# An antibody Fv against an ankyrin repeat protein

The target is an ankyrin repeat protein from Bacteroidetes bacterium 41-46, and the sequence used may be just one domain of it. The site lies on its C-terminal helices and the loop that follows, where hydrophobic side chains mix with basic ones.

Target sequence: MEHFDYPGLDCTSGKILEACENGNIAILSSISDGKPILNEIEKKGISPLIVACRHGQIGIVRHILQHDYYVIDPQILAQAASVARESGYEQIRSLLTLYYIKYYRYSA

Starting antibody Fv: VH: DVQLKQSGSSLVQPSQSLSVTCTVSGFSLTSYEMHWVRQSPGKGLEWLGVILSDGSPHYNAAFISRLSITKDNSKSQVFFKMNSLQARDTAIYYCARDSSSTDMSSSIEYWGQGTSVTVSS VL: DIQVTQTPSSLSASLGGKVTITCKTSQDIYKGLAWYQHKPGKGPRLLIHYSSTLEPGIPSRFSGSGSGRDYSFSISNLEPEDIATYYCLQEYRLLTFGGGTKLEIK

The two are predicted to dock like this:
Amino acid sequence: MEHFDYPGLDCTSGKILEACENGNIAILSSISDGKPILNEIEKKGISPLIVACRHGQIGIVRHILQHDYYVIDPQILAQAASVARESGYEQIRSLLTLYYIKYYRYSA
Amino acid sequence: DVQLKQSGSSLVQPSQSLSVTCTVSGFSLTSYEMHWVRQSPGKGLEWLGVILSDGSPHYNAAFISRLSITKDNSKSQVFFKMNSLQARDTAIYYCARDSSSTDMSSSIEYWGQGTSVTVSS
Amino acid sequence: DIQVTQTPSSLSASLGGKVTITCKTSQDIYKGLAWYQHKPGKGPRLLIHYSSTLEPGIPSRFSGSGSGRDYSFSISNLEPEDIATYYCLQEYRLLTFGGGTKLEIK
Repeated sequence: MEHFDYPGLDCTSGKILEACENGNIAILSSISDGKPILNEIEKKGISPLIVACRHGQIGIVRHILQHDYYVIDPQILAQAASVARESGYEQIRSLLTLYYIKYYRYSA
Repeated sequence: DVQLKQSGSSLVQPSQSLSVTCTVSGFSLTSYEMHWVRQSPGKGLEWLGVILSDGSPHYNAAFISRLSITKDNSKSQVFFKMNSLQARDTAIYYCARDSSSTDMSSSIEYWGQGTSVTVSS
Repeated sequence: DIQVTQTPSSLSASLGGKVTITCKTSQDIYKGLAWYQHKPGKGPRLLIHYSSTLEPGIPSRFSGSGSGRDYSFSISNLEPEDIATYYCLQEYRLLTFGGGTKLEIK
């Protein structure tokens, strides 16, 4: 089994990013446990959302968007949609756009 | 051949209501958001509200107490109603289609012909 | 609500010249800003979205830039057909037009 090495990150962050790359929702759920660990990984310069978008992992994208414990920077959301478009994953791009409309543009 | 056709011009008495129907063709209202915008001599362009593809309306806060936007997907029609009109509401009222944005921004690129509304004093 | 201040309210410039219009917002809108051209008797025409992205078919002499709360729009090599009123639109949270800029060519 190949493991991706993310220099400068601890083992837990590396496992989360690998799960986002490979589509392993079970690992992502068990490690994140409803805590803001995805935001902490983003502060280190690597967005779990963008990793999932680059690798076409719609299940991971849906999981990330459905959980309240992750606050997505609007610029990261826009970058993720652009990455999905460039990589040919239109379903992911559409999902991100609808999320933005619902939760940022027209949020009550 | 996207088209947005609005009901015609209106002369409205003060405190009366305005109703405008926007009939669309070339696309489905279940796939696009529909905006209402007015252009007045004193204020230029002013966004009034939107009805989303799922039927949820959202309004400019300045108009929320007197504005209703609804639609009928099967008839391809969007309905705009504004109550309690005054002289300052004299304007050209537009319906407009928002594209599904690819970059997380609105692209309001298709506009109706406009409905001229005059509120007599 | 997000306030949008567009300056100047009017502008006079020579053919072939360059003009710049600015919009400032009351809060960060994360490049959620578009620029429209509006001519009498026609609906508004979208020129630029997401601060700097030119719409298909819009000449490259139109440009936009900015982020955060400060956004700019420029027209270079002014042509007679550029006589219009220009509006910015913030679209990050609800939608708010700027007050508009009337452009005249002298």

All structures and binding effects here are model predictions, and experiments could show something different. Numbering runs sequentially along each chain rather than following an antibody scheme. Binder residues are marked heavy or light, and unmarked residues belong to the target. Each round is built on the running best and compared with it.

## Around R85, R105 and Y106

In round 1, is heavy V50→L/heavy D103→L enhancing, neutral or detrimental for affinity? It is predicted to be detrimental.

Heavy V50, in CDR-H2, rests against Y106, and heavy D103, in CDR-H3, forms a salt bridge with R85. The variant cannot be placed reliably, so its contacts are unknown. Leucine cannot pair with arginine's charge and is bulkier than valine, so either change could be responsible.

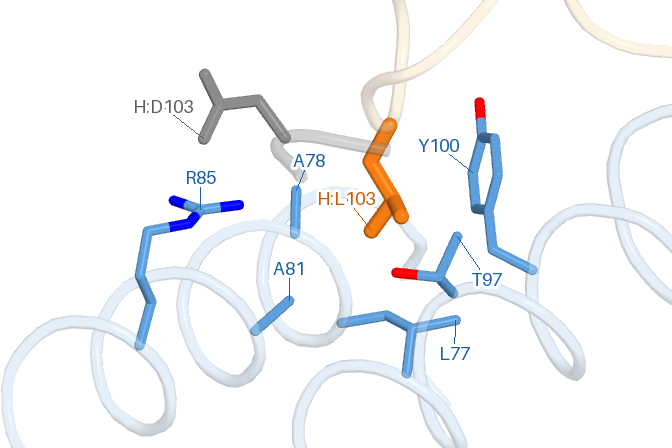
Heavy D103→L near A81, R85, T97 and Y100, with the old side chain gray, the new one orange and target residues blue. Each close-up shows one of several predicted models, with close polar atoms joined by dashes; the text counts only contacts that most of the models share.

Does round 2's heavy V50→K/heavy M104→Q do anything to binding at all? Yes, it weakens predicted binding.

Heavy M104, in CDR-H3, lies in a largely hydrophobic patch made of L77, A78, A81, L96, T97 and Y100. Again no trustworthy pose emerges. Glutamine in that patch and lysine beside Y106 would both put polar groups where nonpolar ones sit, which is plausibly costly.

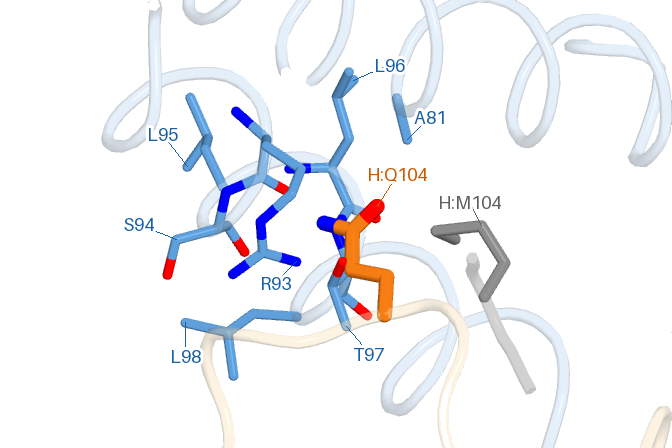
Heavy M104→Q, overlaid on the earlier pose, with A81, R93, L96 and T97.

Does heavy T102→I/light G32→E/light E91→Y, in round 3, reduce affinity for the target? No, predicted affinity rises, and this becomes the running best.

In CDR-L1, light G32 has no lasting contact, whereas glutamate there makes a salt bridge with R105 and a hydrogen bond to Y100. Heavy I102, in CDR-H3, leans on R85, giving up the threonine's backbone hydrogen bond to it and its contact with R93. Light Y91, in CDR-L3, keeps the backbone bond to R105. The new charge pair is an appealing explanation, but the three replacements share the credit.

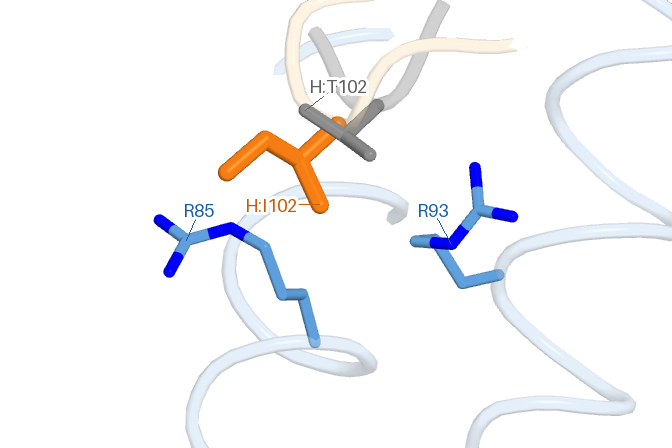
Heavy T102→I beside R85 and R93.

With round 4's heavy E109→K/light R93→K, does the binder become less sticky? Yes, the model makes it less sticky.

Heavy position 109, in CDR-H3, stays clear of the target either way. In CDR-L3, light K93 keeps the arginine's hydrogen bond to the Y104 backbone and adds one to S107, but no longer lies against Y104. That loss may matter, as may swapping an acid for a base near a positively charged site.

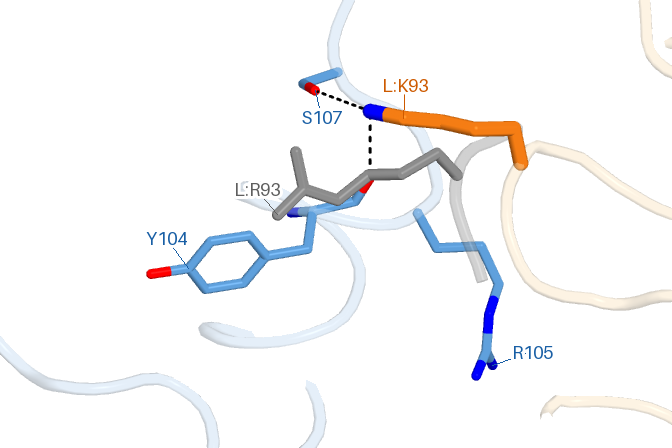
Light R93→K with Y104, R105 and S107.

## CDR-H2 and the neighbouring loops

Does round 5's heavy S53→N/heavy D98→T variant hold the target more tightly? Seemingly not, as its predicted grip loosens.

Heavy position 53, in CDR-H2, only grazes L98 before and after, and heavy position 98, in CDR-H3, has no steady partner. Elsewhere, Y106 gains contacts, but the hydrogen bonds from light E32 to Y100 and from light Y91 to R105 disappear, as does heavy I102's contact with R85. The effect looks indirect, perhaps because the aspartate helps shape its loop.

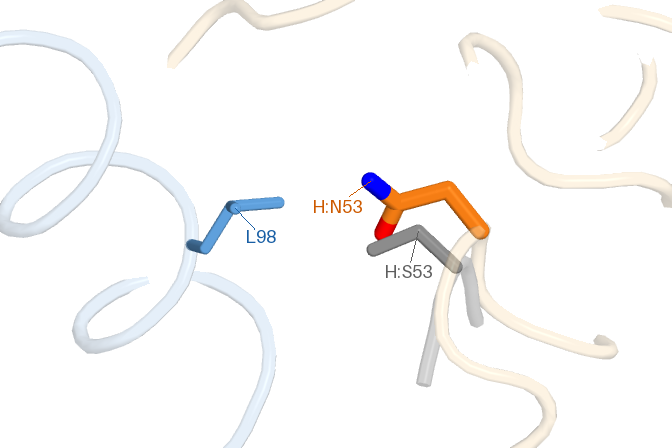
Heavy S53→N next to L98.

How should round 6's heavy I102→T/light E32→Y be classed: enhancing, neutral or detrimental? The prediction is detrimental.

The restored heavy T102 makes backbone hydrogen bonds to R93 and T97 instead of leaning on R85. Light Y32 merely brushes A78, forfeiting the glutamate's bonds to R105 and Y100. The pose shifts, and the salt bridge from heavy D54 to K102 also breaks. Losing these charge pairs probably outweighs the new hydrogen bonds.

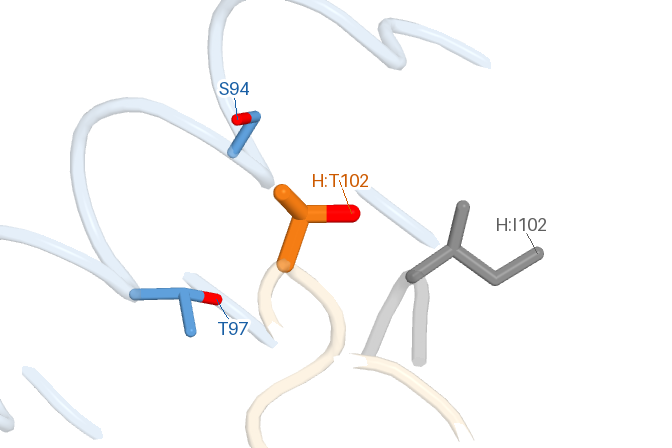
Heavy I102→T near S94 and T97, with the old binder overlaid on the new pose.

In round 7, does heavy S53→E/light Y30→H affect binding at all? Not really, it is computed to be about neutral, and the running best stays.

Heavy E53 skims L98 just as the serine does. Light Y30, in CDR-L1, has no steady contact by now, and histidine only just reaches Q75. Both sit at the rim, which likely explains the tolerance.

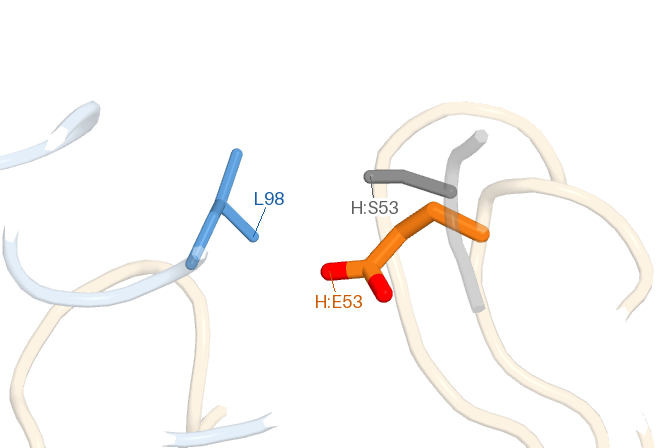
Heavy S53→E next to L98.

Does round 8's heavy L52→F/heavy I102→E lower affinity? Yes, modelled affinity seems to fall.

Heavy L52, in CDR-H2, nestles against I101, K102 and Y106, and phenylalanine keeps these and adds L98. Heavy E102 trades the isoleucine's packing against R85 for a backbone hydrogen bond, with no salt bridge. A charge without a partner may cost more than the larger ring gains, though the two are not separated.

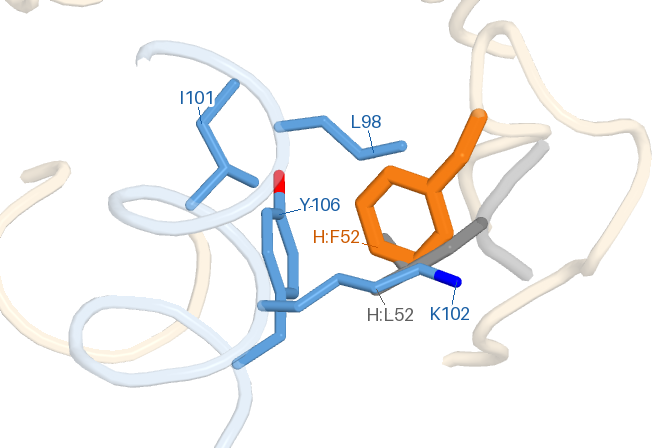
Heavy L52→F among L98, I101, K102 and Y106.

Is the binder less sticky with round 9's heavy S53→W/heavy D54→L/light Y92→L? Yes, it is predicted to be much less sticky.

Heavy W53 spreads over T97, L98 and I101, and light L92, in CDR-L3, meets P74 where the tyrosine only skirts Y100, Y104 and R105. However, heavy L54 loses the aspartate's salt bridge with K102, and heavy L52 loses touch with that lysine too. Extra hydrophobic contact apparently does not make up for leaving K102 unpaired.

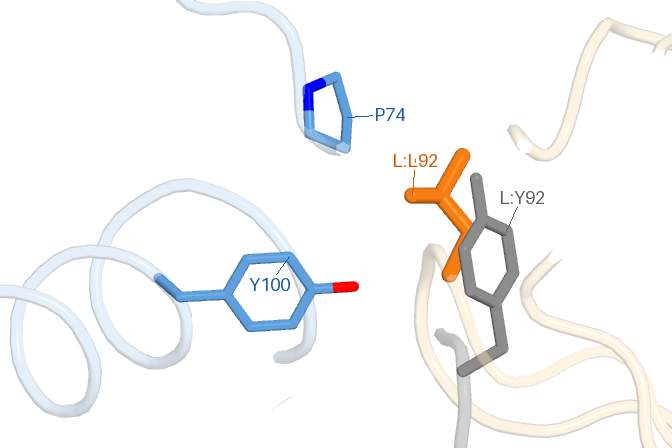
Light Y92→L with P74 and Y100.

## CDR-L3 and the heavy-chain loops

In round 10, does light Y92→D/light L95→E grip the target more tightly? Seemingly yes, by prediction, and it becomes the running best.

Light L95, in CDR-L3, simply rests on Y106. Glutamate keeps that contact and adds a hydrogen bond to Y106 and a salt bridge with R105. Light D92 has only glancing contact with Y104 and R105. The pose shifts, with heavy S100 now hydrogen bonding to R93, heavy I102 leaving R85 and heavy M104 leaving L77. Acidic groups plausibly suit this basic corner, though the rearrangement may contribute too.

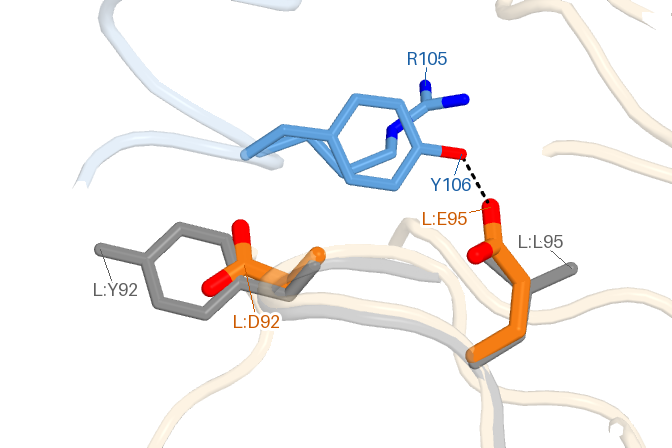
Light L95→E and light Y92→D near R105 and Y106, with the old binder overlaid on the new pose.

Would round 11's heavy M104→I/light L94→Y count as enhancing, neutral or detrimental? The model finds it detrimental.

Heavy M104 now lies along R85, while isoleucine sits against A78, A81, T97 and Y100. In CDR-L3, light Y94 keeps the leucine's main-chain hydrogen bond with R105 and its contact with Y106. The contacts do not clearly explain the decline.

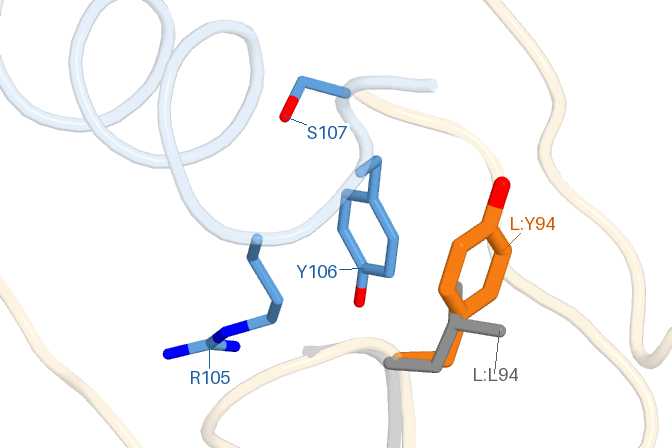
Light L94→Y with R105, Y106 and S107.

Does heavy S53→H/heavy D103→N, in round 12, change binding at all? Yes, it greatly weakens predicted binding.

Heavy D103 fits against A81 and S82 while pairing with R85. Asparagine is similar in size but uncharged, and holds none of these contacts. Heavy H53 settles onto L98, but heavy L52 and heavy D54 lose it. The missing charge is the likelier cause, consistent with round 1.

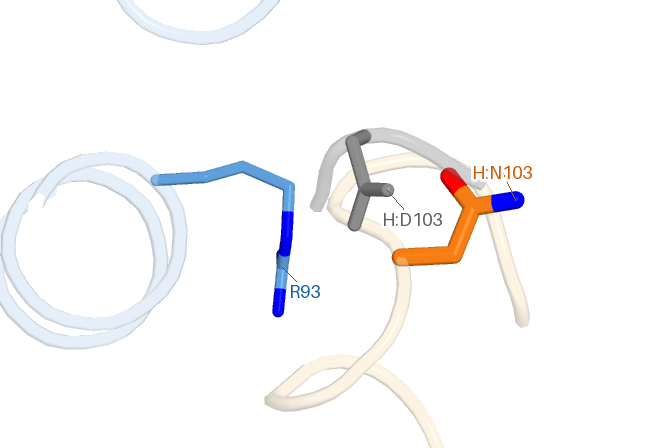
Heavy D103→N with R93, the old binder overlaid on the new pose.

Does round 13's heavy V50→A/heavy S56→R/heavy S101→V reduce affinity? Yes, predicted affinity drops sharply.

Heavy V50 supports Y106, heavy S56 in CDR-H2 just reaches K102, and heavy S101 in CDR-H3 lightly meets R85, R93 and T97. The variant's placement is too uncertain to read. Alanine would offer Y106 less surface and arginine could repel K102, but these are guesses.

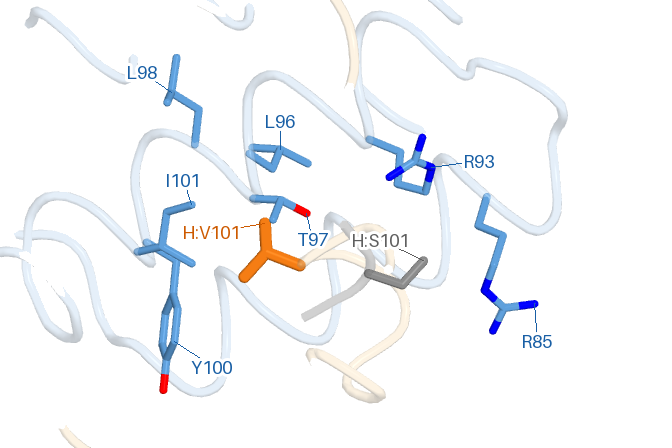
Heavy S101→V, overlaid on the earlier pose, with R85, R93, T97 and Y100.

## CDR-H1 and the surroundings of R93 and R105

With round 14's heavy S31→N/heavy S106→T, does the binder lose stickiness? No, it is predicted to be stickier, and becomes the running best.

Heavy S31, in CDR-H1, hardly reaches R93 and S94. The longer asparagine lies against E90 and S94, hydrogen bonding to E90 and, through its backbone, to S94. Heavy T106, in CDR-H3, gives up the serine's hydrogen bond to R105. The amide's fit to this polar edge therefore seems the likelier source of the gain, though it is not tested alone.

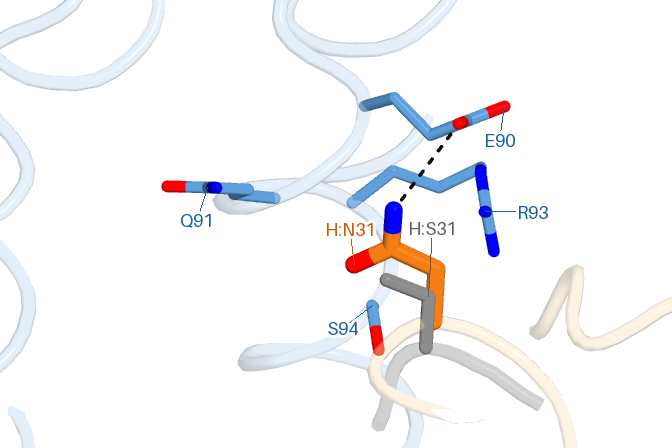
Heavy S31→N with E90, R93 and S94.

Does round 15's heavy V50→N/heavy D98→N/light E32→D hold on more tightly? Seemingly not, as its modelled grip loosens a great deal.

Heavy N50 hydrogen bonds to Y106 in place of the valine's nonpolar contact, and heavy N98 loses the aspartate's faint touch on R105. Light D32 forms a salt bridge with R105, which the glutamate by now only brushes. Meanwhile, the bonds from heavy N31 to E90 and from the heavy S100 backbone to R93 vanish. The local gains may come at the expense of the wider fit.

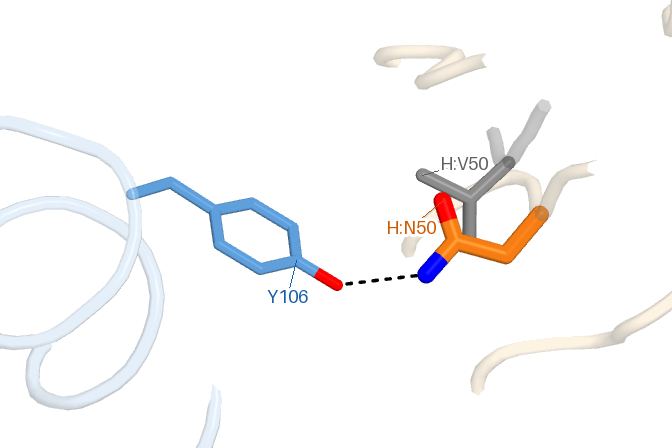
Heavy V50→N beside Y106.

In round 16, is heavy S100→D/light E95→H enhancing, neutral or detrimental? It is computed to be detrimental.

Heavy S100, in CDR-H3, hydrogen bonds to R93 and T97. Aspartate drops those bonds, leans on R93 and pairs with R85, while heavy D103 loses R85, A81 and S82. The new acid seems to displace a salt bridge rather than add one. Light H95 preserves the contacts with Y106 but removes a negative charge near R105.

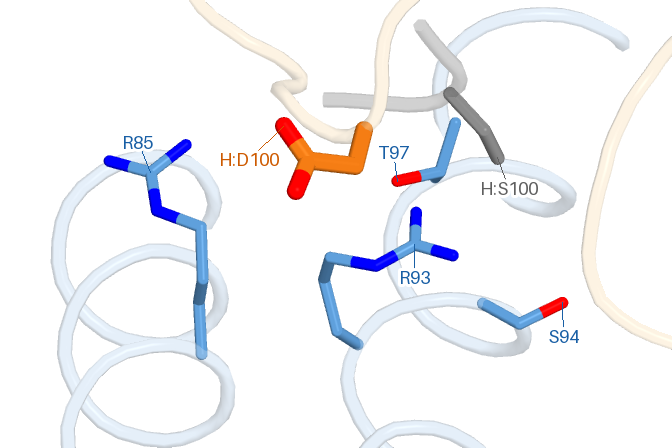
Heavy S100→D with R85, R93, S94 and T97.

## What the target wants

The best design overall comes from round 14. It carries heavy S31→N/heavy T102→I/heavy S106→T and light G32→E/light E91→Y/light Y92→D/light L95→E. It is predicted to bind far better than the start, and its interface is modelled with confidence.

Final design: VH: DVQLKQSGSSLVQPSQSLSVTCTVSGFSLTNYEMHWVRQSPGKGLEWLGVILSDGSPHYNAAFISRLSITKDNSKSQVFFKMNSLQARDTAIYYCARDSSSIDMSTSIEYWGQGTSVTVSS VL: DIQVTQTPSSLSASLGGKVTITCKTSQDIYKELAWYQHKPGKGPRLLIHYSSTLEPGIPSRFSGSGSGRDYSFSISNLEPEDIATYYCLQYDRLETFGGGTKLEIK

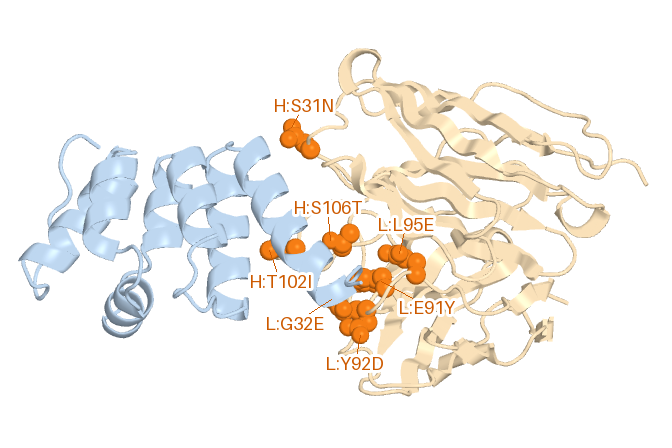
The whole final complex, with the target pale blue, the binder pale orange and side chains that differ from the start as orange spheres.

The predictions favor well-placed acids facing this basic site: heavy D103 for R85, heavy D54 for K102, and light E95 at Y106, near R105. They favor compact hydrophobic side chains on the nonpolar surfaces, with heavy V50 and light L94 around Y106, heavy L52 across L98, I101 and K102, and heavy I102 against L77, A81, T97 and Y100. Neutral hydrogen-bonding residues suit the polar edge, as with heavy N31 at E90 and S94, and heavy S100 at R93. The backbones of light Y91 and light L94 hold R105.

The predictions disfavor removing the acids at heavy positions 54, 98 or 103, replacing heavy V50 or heavy M104, and adding an acid that competes for R85. Larger side chains at heavy position 53 bring no predicted gain. Since every round changes several residues together, these preferences for individual positions remain inferences.